The target is a bacterial DUF2274 domain-containing protein.

Target sequence: MDVDETRPGEFRVTVSEGKSRSTHTVTVDPAYARRLGGDAVDAAALVRRSFEFLLEREPKESILGTFALPVIGRYFPEYEREIARRLGG

Starting antibody Fv, numbered sequentially along each chain: VH: EVQLVESGGGLVQPGGSLRLSCAASGFTFSNYDFHWVRQAPGKGLEWVAYINPSSGRTSYADSVKGRFTISADTSKNTAYLQMNSLRAEDTAVYYCAREGYDFSDGGYRSADLGFAYWGQGTLVTVSS VL: DIQMTQSPSSLSASVGDRVTITCRASQSIENYLAWYQQKPGKAPKLLIYSATTLQSGVPSRFSGSRSGTDFTLTISSLQPEDFATYYCQQLLSSPLTFGQGTKVEIK

In silico complex, binder last:
Amino acid sequence: MDVDETRPGEFRVTVSEGKSRSTHTVTVDPAYARRLGGDAVDAAALVRRSFEFLLEREPKESILGTFALPVIGRYFPEYEREIARRLGG
Amino acid sequence: EVQLVESGGGLVQPGGSLRLSCAASGFTFSNYDFHWVRQAPGKGLEWVAYINPSSGRTSYADSVKGRFTISADTSKNTAYLQMNSLRAEDTAVYYCAREGYDFSDGGYRSADLGFAYWGQGTLVTVSS
Amino acid sequence: DIQMTQSPSSLSASVGDRVTITCRASQSIENYLAWYQQKPGKAPKLLIYSATTLQSGVPSRFSGSRSGTDFTLTISSLQPEDFATYYCQQLLSSPLTFGQGTKVEIK
């Protein structure tokens, strides 16, 4: 999977599985990222870990095409706890 | 035509239980998230819970966690709200609502579309 | 939880007036904001979604705007049928909180 910051706070995520590919646009509020991963958090790494979390639970076709990162927690209540642990640990 | 019809409201004593139903028609039930929203007499709207019927994922407001359980039966196109340990502050009209996205237009599921479809509501009264 | 602070709690206006209702989120919710109209004894009706997009079948006198965490519902020329209570709702994260409502009354 490729994660590219296309402009400040906006990331293009490309997920490839064999011949199949999906593209997603994800926005990340810096304050939100700091709440999850601390002052030194790398937003691109946060997005990558978040997609790893999502892909463990659903196929790439079920992931929203465009969304703000906190939306994940709306659908997976464990998200914020799990991702903070993965970033801290 | 999209329809949501709530039922199961009524009068119940504190500590009692009640099960609400939301019968859905006019769309593929398992494709959509369902929400319960309540409104106490003379008060504002309060989001209560949601379910995704295909994955079984749920979320609850803190005020109802541990007491209310949302569920769905895809074979009956019906969502349910099991309400246990009822309190006077649970007295409200309970609405079932569906998000506004529409797959029939080649559209994609989006979280920002709001609740476009609502039932008529069912009244729950919790009183001694 | 994300708090939605709505103002004013109530207002009185005349038919034809421009009416403005504001909603402030306690943190960034981007465009994850909806507006609803509710008349007594009825279910809420969706007016605006994605902060600024008018729902199908809603009159064009209704509009929504965003500036940061401040959101505005505007009725450009108030009509008799616009007597109602209006609610905002954030859709970014659970719980999907509503504002406390704004009651619009005609003078």

All structures here are modelled, and the effect of each substitution is inferred from those models rather than measured.

The first mutant is light-chain S93E+S94N, replacing two CDR-L3 serines that only graze the target's Arg74. Its predicted classification is strongly affinity-enhancing, and it becomes the working design. Glu93 forms a salt bridge with target Arg35 and rests on Pro70, though it also nears the like-charged Glu80. Asn94 lies against Arg74 and hydrogen-bonds to its backbone. The longer polar side chains seem to reach partners that serine cannot.

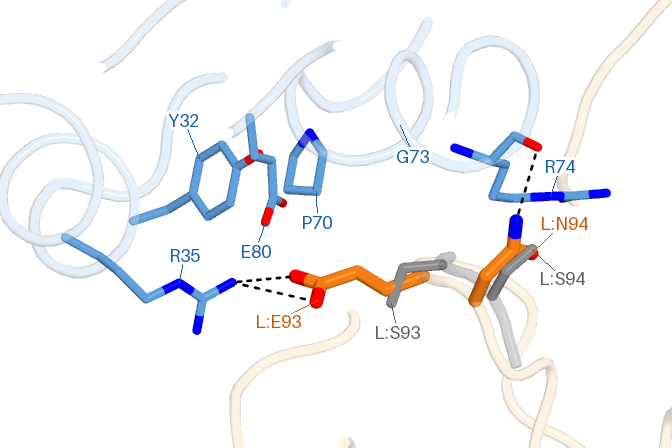
Light-chain S93E+S94N near target Arg35, Pro70, Arg74 and Glu80, with old side chains gray, new ones orange and target residues blue. These views use one predicted model apiece and draw its polar contacts as dashes; only those that persist from model to model count as bonds in the text.

Next comes heavy-chain Y101A with light-chain N94S. Tyr101 has no stable target contact, while Asn94 holds Arg74. My read of the prediction is probably a large loss in affinity. The model finds no convincing bound arrangement. Losing the Asn94 hydrogen bond may matter, but Tyr101 could also be supporting CDR-H3.

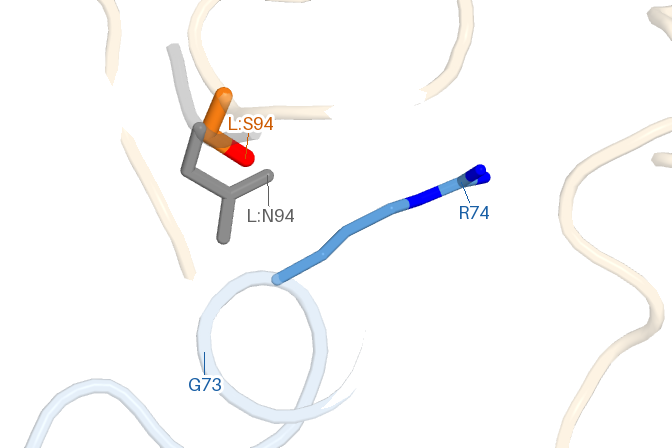
Light-chain N94S beside target Gly73 and Arg74.

Heavy-chain Y50F with light-chain N94F changes a tyrosine resting on target Tyr75, along with the same asparagine. This mutant's affinity is estimated to be far lower than the working design's. Again no reliable complex emerges. Both substitutions remove hydrogen-bonding groups, which this polar patch may need.

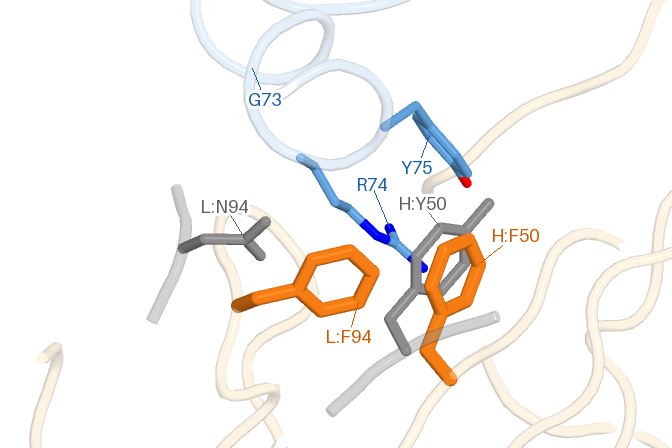
Light-chain N94F and heavy-chain Y50F near target Gly73, Arg74 and Tyr75.

Heavy-chain E99D+F103R+G107Y reworks CDR-H3. Glu99 has a salt bridge with target Arg74, and the other two lack consistent contacts. The predicted affinity is an improvement over the working design, so all three carry forward. Asp99 keeps the bridge and adds a hydrogen bond to target Tyr75. Tyr107 lies against the target's Thr23, His24 and Gly65, with hydrogen bonds to the backbones of Thr23, Glu61 and Gly65. Arg103 finds no regular partner, and light-chain Asn94 loses its hydrogen bond. The broader footprint plausibly helps, though no substitution is isolated.

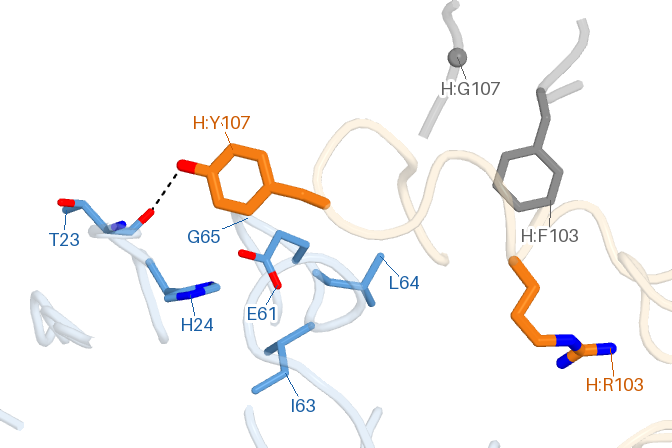
Heavy-chain G107Y and F103R near target Thr23, His24, Glu61 and Gly65, with the old binder laid onto the new pose.

Heavy-chain Y50T with light-chain Y32F alters two tyrosines. Tyr50 leans on target Tyr75, while Tyr32 touches target Ala68 and Val71 and hydrogen-bonds to the Ala68 backbone. The bottom line is much poorer predicted binding. The model cannot place the antibody with confidence. One position loses its ring and the other its hydroxyl, and either could be responsible.

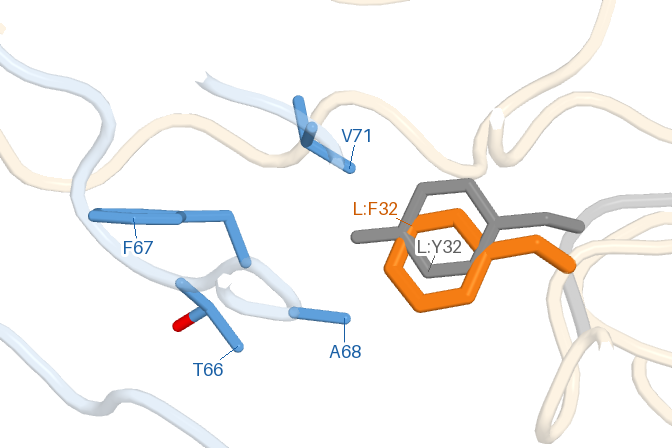
Light-chain Y32F beside target Phe67, Ala68 and Val71.

Heavy-chain Y107F joins light-chain Y32R+E93D, changing the binder's contacts with target Thr23, Ala68 and Arg35, respectively. The prediction classifies this mutant as strongly affinity-reducing. With no dependable pose, I can only suggest causes: a missing hydroxyl, a charge where a ring met nonpolar surface, or an acid too short for Arg35.

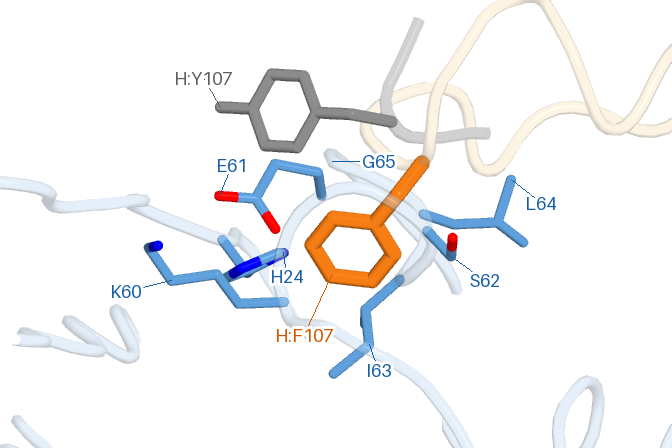
Heavy-chain Y107F near target His24, Glu61 and Gly65, with the mutant laid onto the earlier design's pose.

Heavy-chain Y107L with light-chain S28N swaps the ring over target Thr23 and His24, plus a serine that brushes target Asp29. I read the prediction as probably no real difference in affinity, and the working design stays. Leu107 settles against target Ser22 and Glu61, keeping the backbone hydrogen bond to Glu61, and Asn28 hydrogen-bonds to Asp29. A bulky aliphatic residue may be enough at 107, unless Asn28 is offsetting a loss.

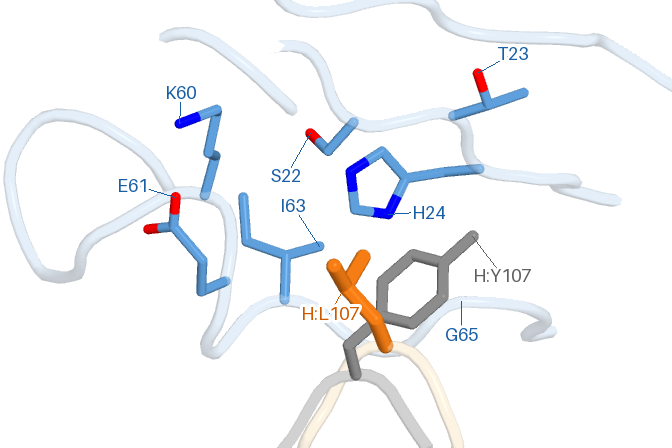
Heavy-chain Y107L among target Ser22, Thr23, His24 and Glu61.

Heavy-chain Y107G comes with light-chain E30Y+N94S. Besides the same Tyr107 contacts, this involves Glu30, hydrogen-bonded to target Thr27, and Asn94, now only skimming target Gly73 and Arg74. The estimated affinity falls far below the working design's. Tyr30 gains contacts with the target's Asp29, Ala68 and Pro70, but Gly107 and Ser94 hardly reach the surface. The new ring apparently cannot make up for what is removed.

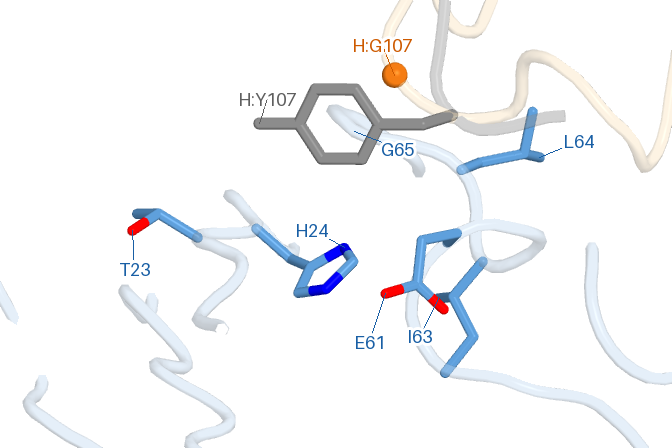
Heavy-chain Y107G near target Thr23, His24, Glu61 and Gly65.

The next mutant is heavy-chain Y101E+R109M with light-chain Y32I. Tyr101 now lies on target Leu64 and Tyr75 and hydrogen-bonds to the Ser62 backbone. Arg109 grazes Leu64, and Tyr32 holds target Ala68 and Val71. Predicted affinity shows a steep decline from the working design. The pose shifts, Glu101 disengages, Met109 makes only glancing contact, and Ile32 merely touches Ala68. Both tyrosines probably contribute by combining a broad ring with a hydrogen bond.

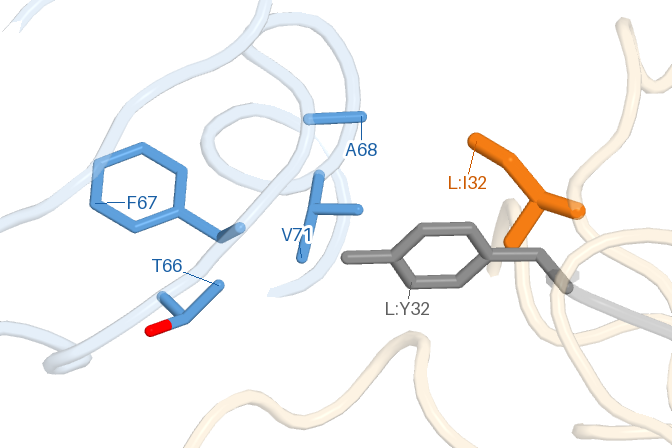
Light-chain Y32I beside target Phe67, Ala68 and Val71.

Heavy-chain R57F+Y107D with light-chain N94F revisits Tyr107 and Asn94 and changes a CDR-H2 arginine. That arginine lies on target Phe76 and Pro77 and pairs with Glu78, despite sitting near the target's own Arg57. In short, binding is expected to be much poorer. Phe57 meets target Tyr75 and Pro77, and Phe94 meets Arg74, but the Glu78 salt bridge is gone and Asp107 has no lasting contact. Added nonpolar contact seems a poor trade for those losses.

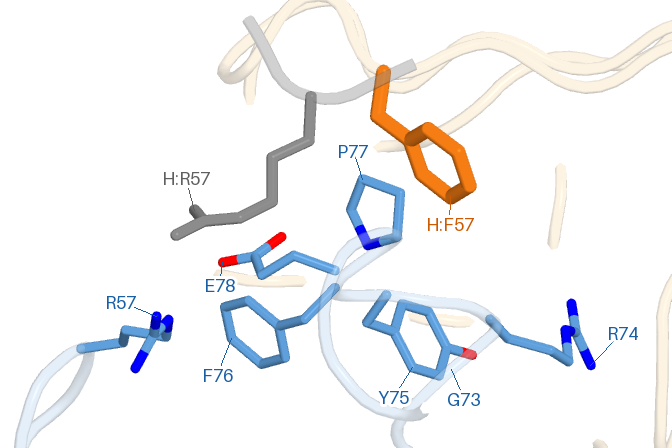
Heavy-chain R57F near target Tyr75, Phe76, Pro77 and Glu78.

Heavy-chain D33E+R57L changes that arginine again, along with an aspartate at the edge of target Tyr75. The predicted classification is strongly affinity-reducing. Glu33 remains marginal, Leu57 touches only target Phe76, and heavy-chain Asp99 loses its hold on Tyr75. Both mutants lacking the binder's Arg57 fare badly, suggesting that its reach and charge matter.

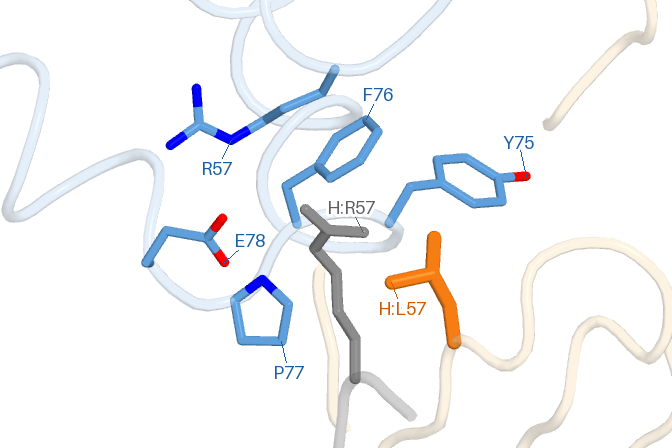
Heavy-chain R57L near target Phe76, Pro77 and Glu78.

Heavy-chain D99F joins light-chain L91D+E93D. Asp99 binds target Arg74 and Tyr75, the Leu91 backbone hydrogen-bonds to Arg74, and Glu93 pairs with target Arg35. My reading of the model is probably a major loss in affinity. No credible complex forms. Removing one salt-bridging acid while shortening another is a plausible cause.

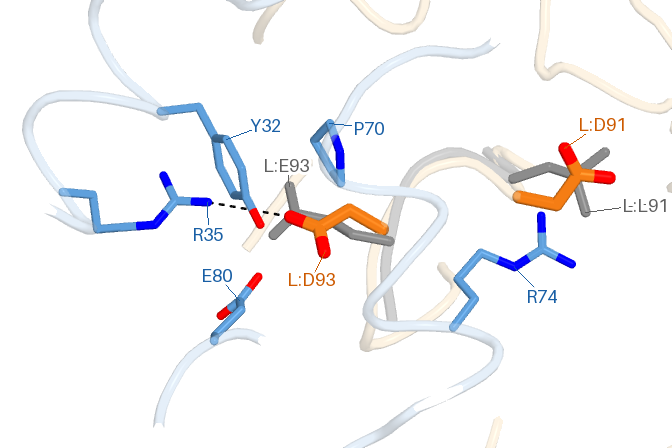
Light-chain E93D and L91D near target Arg35, Pro70, Arg74 and Glu80.

Heavy-chain Y107S with light-chain L92S shrinks the ring over target Thr23 and His24 and a leucine resting on target Pro70. This mutant's affinity is estimated to be far below the working design's. Ser107 loses regular contact, while Ser92 trades Pro70 for a backbone hydrogen bond with target Val71. Serine is probably too small to cover these surfaces.

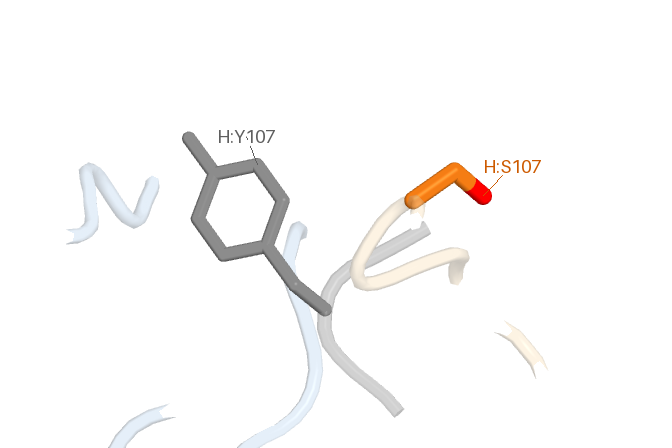
Heavy-chain Y107S, with the old binder laid onto the new pose and no target residue close enough to draw.

Heavy-chain S59D+S110D replaces one serine touching target Pro77 and another brushing target Leu64. The computed affinity improves on the working design, and both substitutions are kept. Asp59 still touches Pro77, and Asp110 has no persistent partner, so their own contacts do not explain the gain. The effect may be indirect: heavy-chain Tyr101 gains a hydrogen bond to target Glu58, and Tyr107 spreads onto target Ser22 and Glu61, although heavy-chain Ala111 loses contacts.

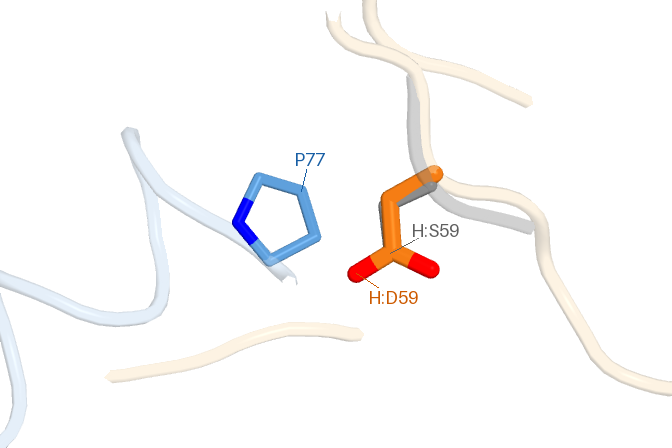
Heavy-chain S59D beside target Pro77.

Heavy-chain Y107G with light-chain L91G removes that well-seated tyrosine and a leucine that now lies against target Arg74 as well as bonding to it through the backbone. The bottom line is poorer predicted binding. Gly91 keeps the backbone bond, and Gly107 makes one to target Gly65. The cost therefore probably comes from lost side-chain packing or more flexible loops.

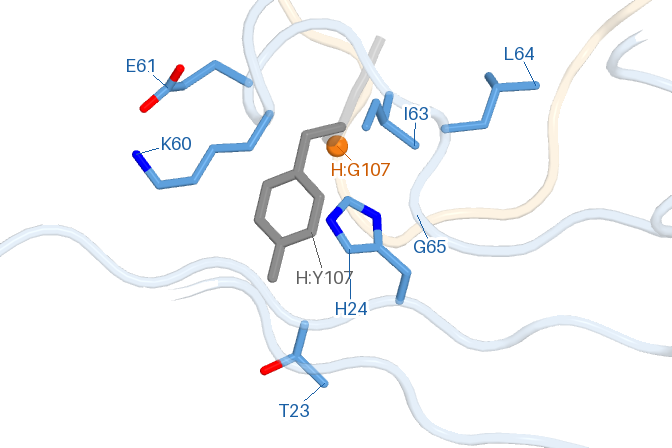
Heavy-chain Y107G near target Thr23, His24, Glu61 and Gly65.

Heavy-chain D99E with light-chain N94D changes two partners of target Arg74: the aspartate salt-bridged to it and the asparagine once again bonded to its backbone. The model classifies this as strongly affinity-reducing. It offers no trustworthy pose. Glu99 was workable in earlier designs, so I suspect Asp94, which lacks asparagine's hydrogen-bond donor, though the two are not separated here.

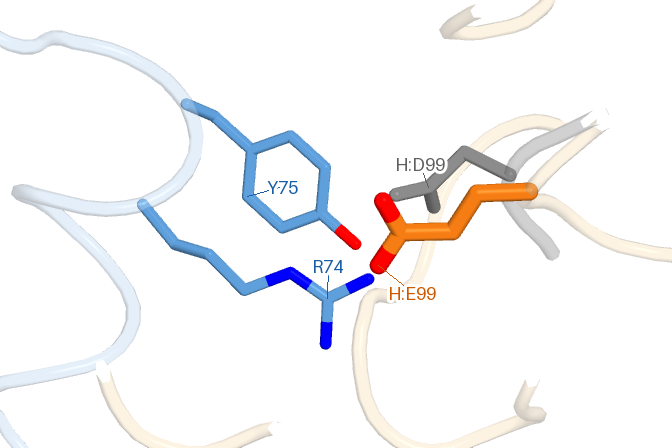
Heavy-chain D99E near target Arg74 and Tyr75, with the mutant laid onto the earlier design's pose.

Heavy-chain D33Y+G106A enlarges two residues with only glancing contacts, Asp33 at target Tyr75 and Gly106 along target Glu61 to Gly65. My read is probably no real change in predicted affinity, so neither is adopted. Tyr33 now leans on Tyr75 and Ala106 on target Ser62 and Leu64, while heavy-chain Tyr101 loses its bond to target Glu58. There seems to be room here, but little reward for filling it.

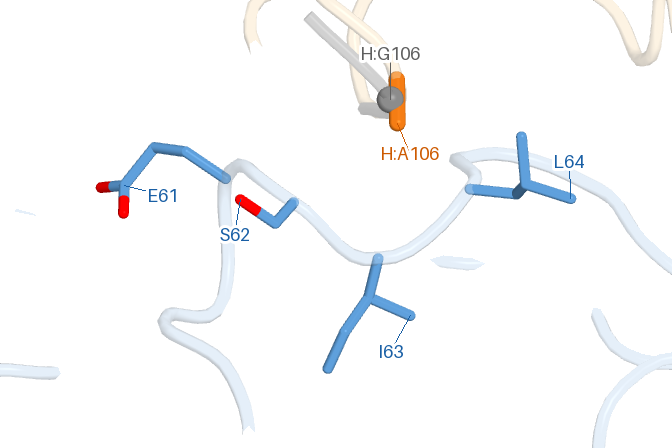
Heavy-chain G106A beside target Glu61, Ser62, Ile63 and Leu64.

Light-chain E30Q+L91D+L96F changes the glutamate bonded to target Thr27 and two leucines flanking target Arg74. Affinity is estimated to be far lower than the working design's. Yet Gln30 keeps the hydrogen bond, Phe96 still touches Arg74, and Asp91 adds a salt bridge to it. The contacts do not explain the drop, though burying another charge or crowding the site with a ring might.

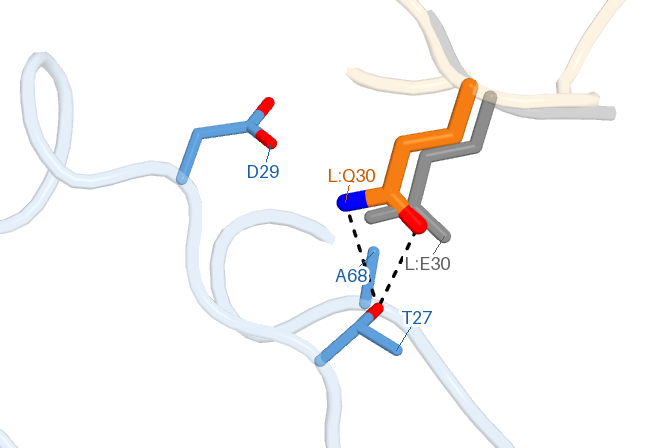
Light-chain E30Q near target Thr27, Asp29 and Ala68.

The best design overall carries heavy-chain S59D+E99D+F103R+G107Y+S110D and light-chain S93E+S94N. It has a confidently modelled interface and is predicted to bind far better than the starting antibody.

Final sequences: VH: EVQLVESGGGLVQPGGSLRLSCAASGFTFSNYDFHWVRQAPGKGLEWVAYINPSSGRTDYADSVKGRFTISADTSKNTAYLQMNSLRAEDTAVYYCARDGYDRSDGYYRDADLGFAYWGQGTLVTVSS VL: DIQMTQSPSSLSASVGDRVTITCRASQSIENYLAWYQQKPGKAPKLLIYSATTLQSGVPSRFSGSRSGTDFTLTISSLQPEDFATYYCQQLLENPLTFGQGTKVEIK

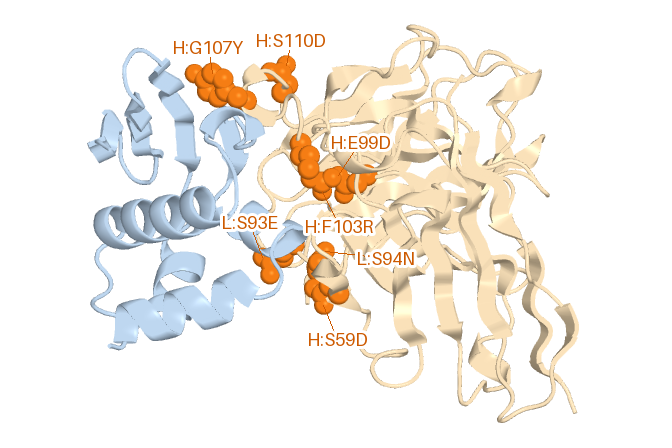
The final complex, with the target pale blue, the binder pale orange and side chains that differ from the start as orange spheres.

The predictions favor a binder that surrounds the target's Arg74 and Tyr75, though every mutant changes several positions, so individual preferences remain inferences. That core is best served by a short acid at heavy-chain 99, tyrosines at heavy-chain 50 and 101, leucines at light-chain 91 and 96, and asparagine at light-chain 94. On either side, long charged residues supply salt bridges: light-chain Glu93 to target Arg35, and heavy-chain Arg57 to target Glu78.

Farther out, the models prefer light-chain Tyr32 on target Ala68 and Val71, light-chain Leu92 on target Pro70, and a bulky residue, tyrosine or perhaps leucine, at heavy-chain 107 near target Ser22 and Glu61. They disfavor shrinking these side chains, stripping away hydrogen-bonding groups, replacing the salt-bridging residues with nonpolar ones, and adding further acids around Arg74.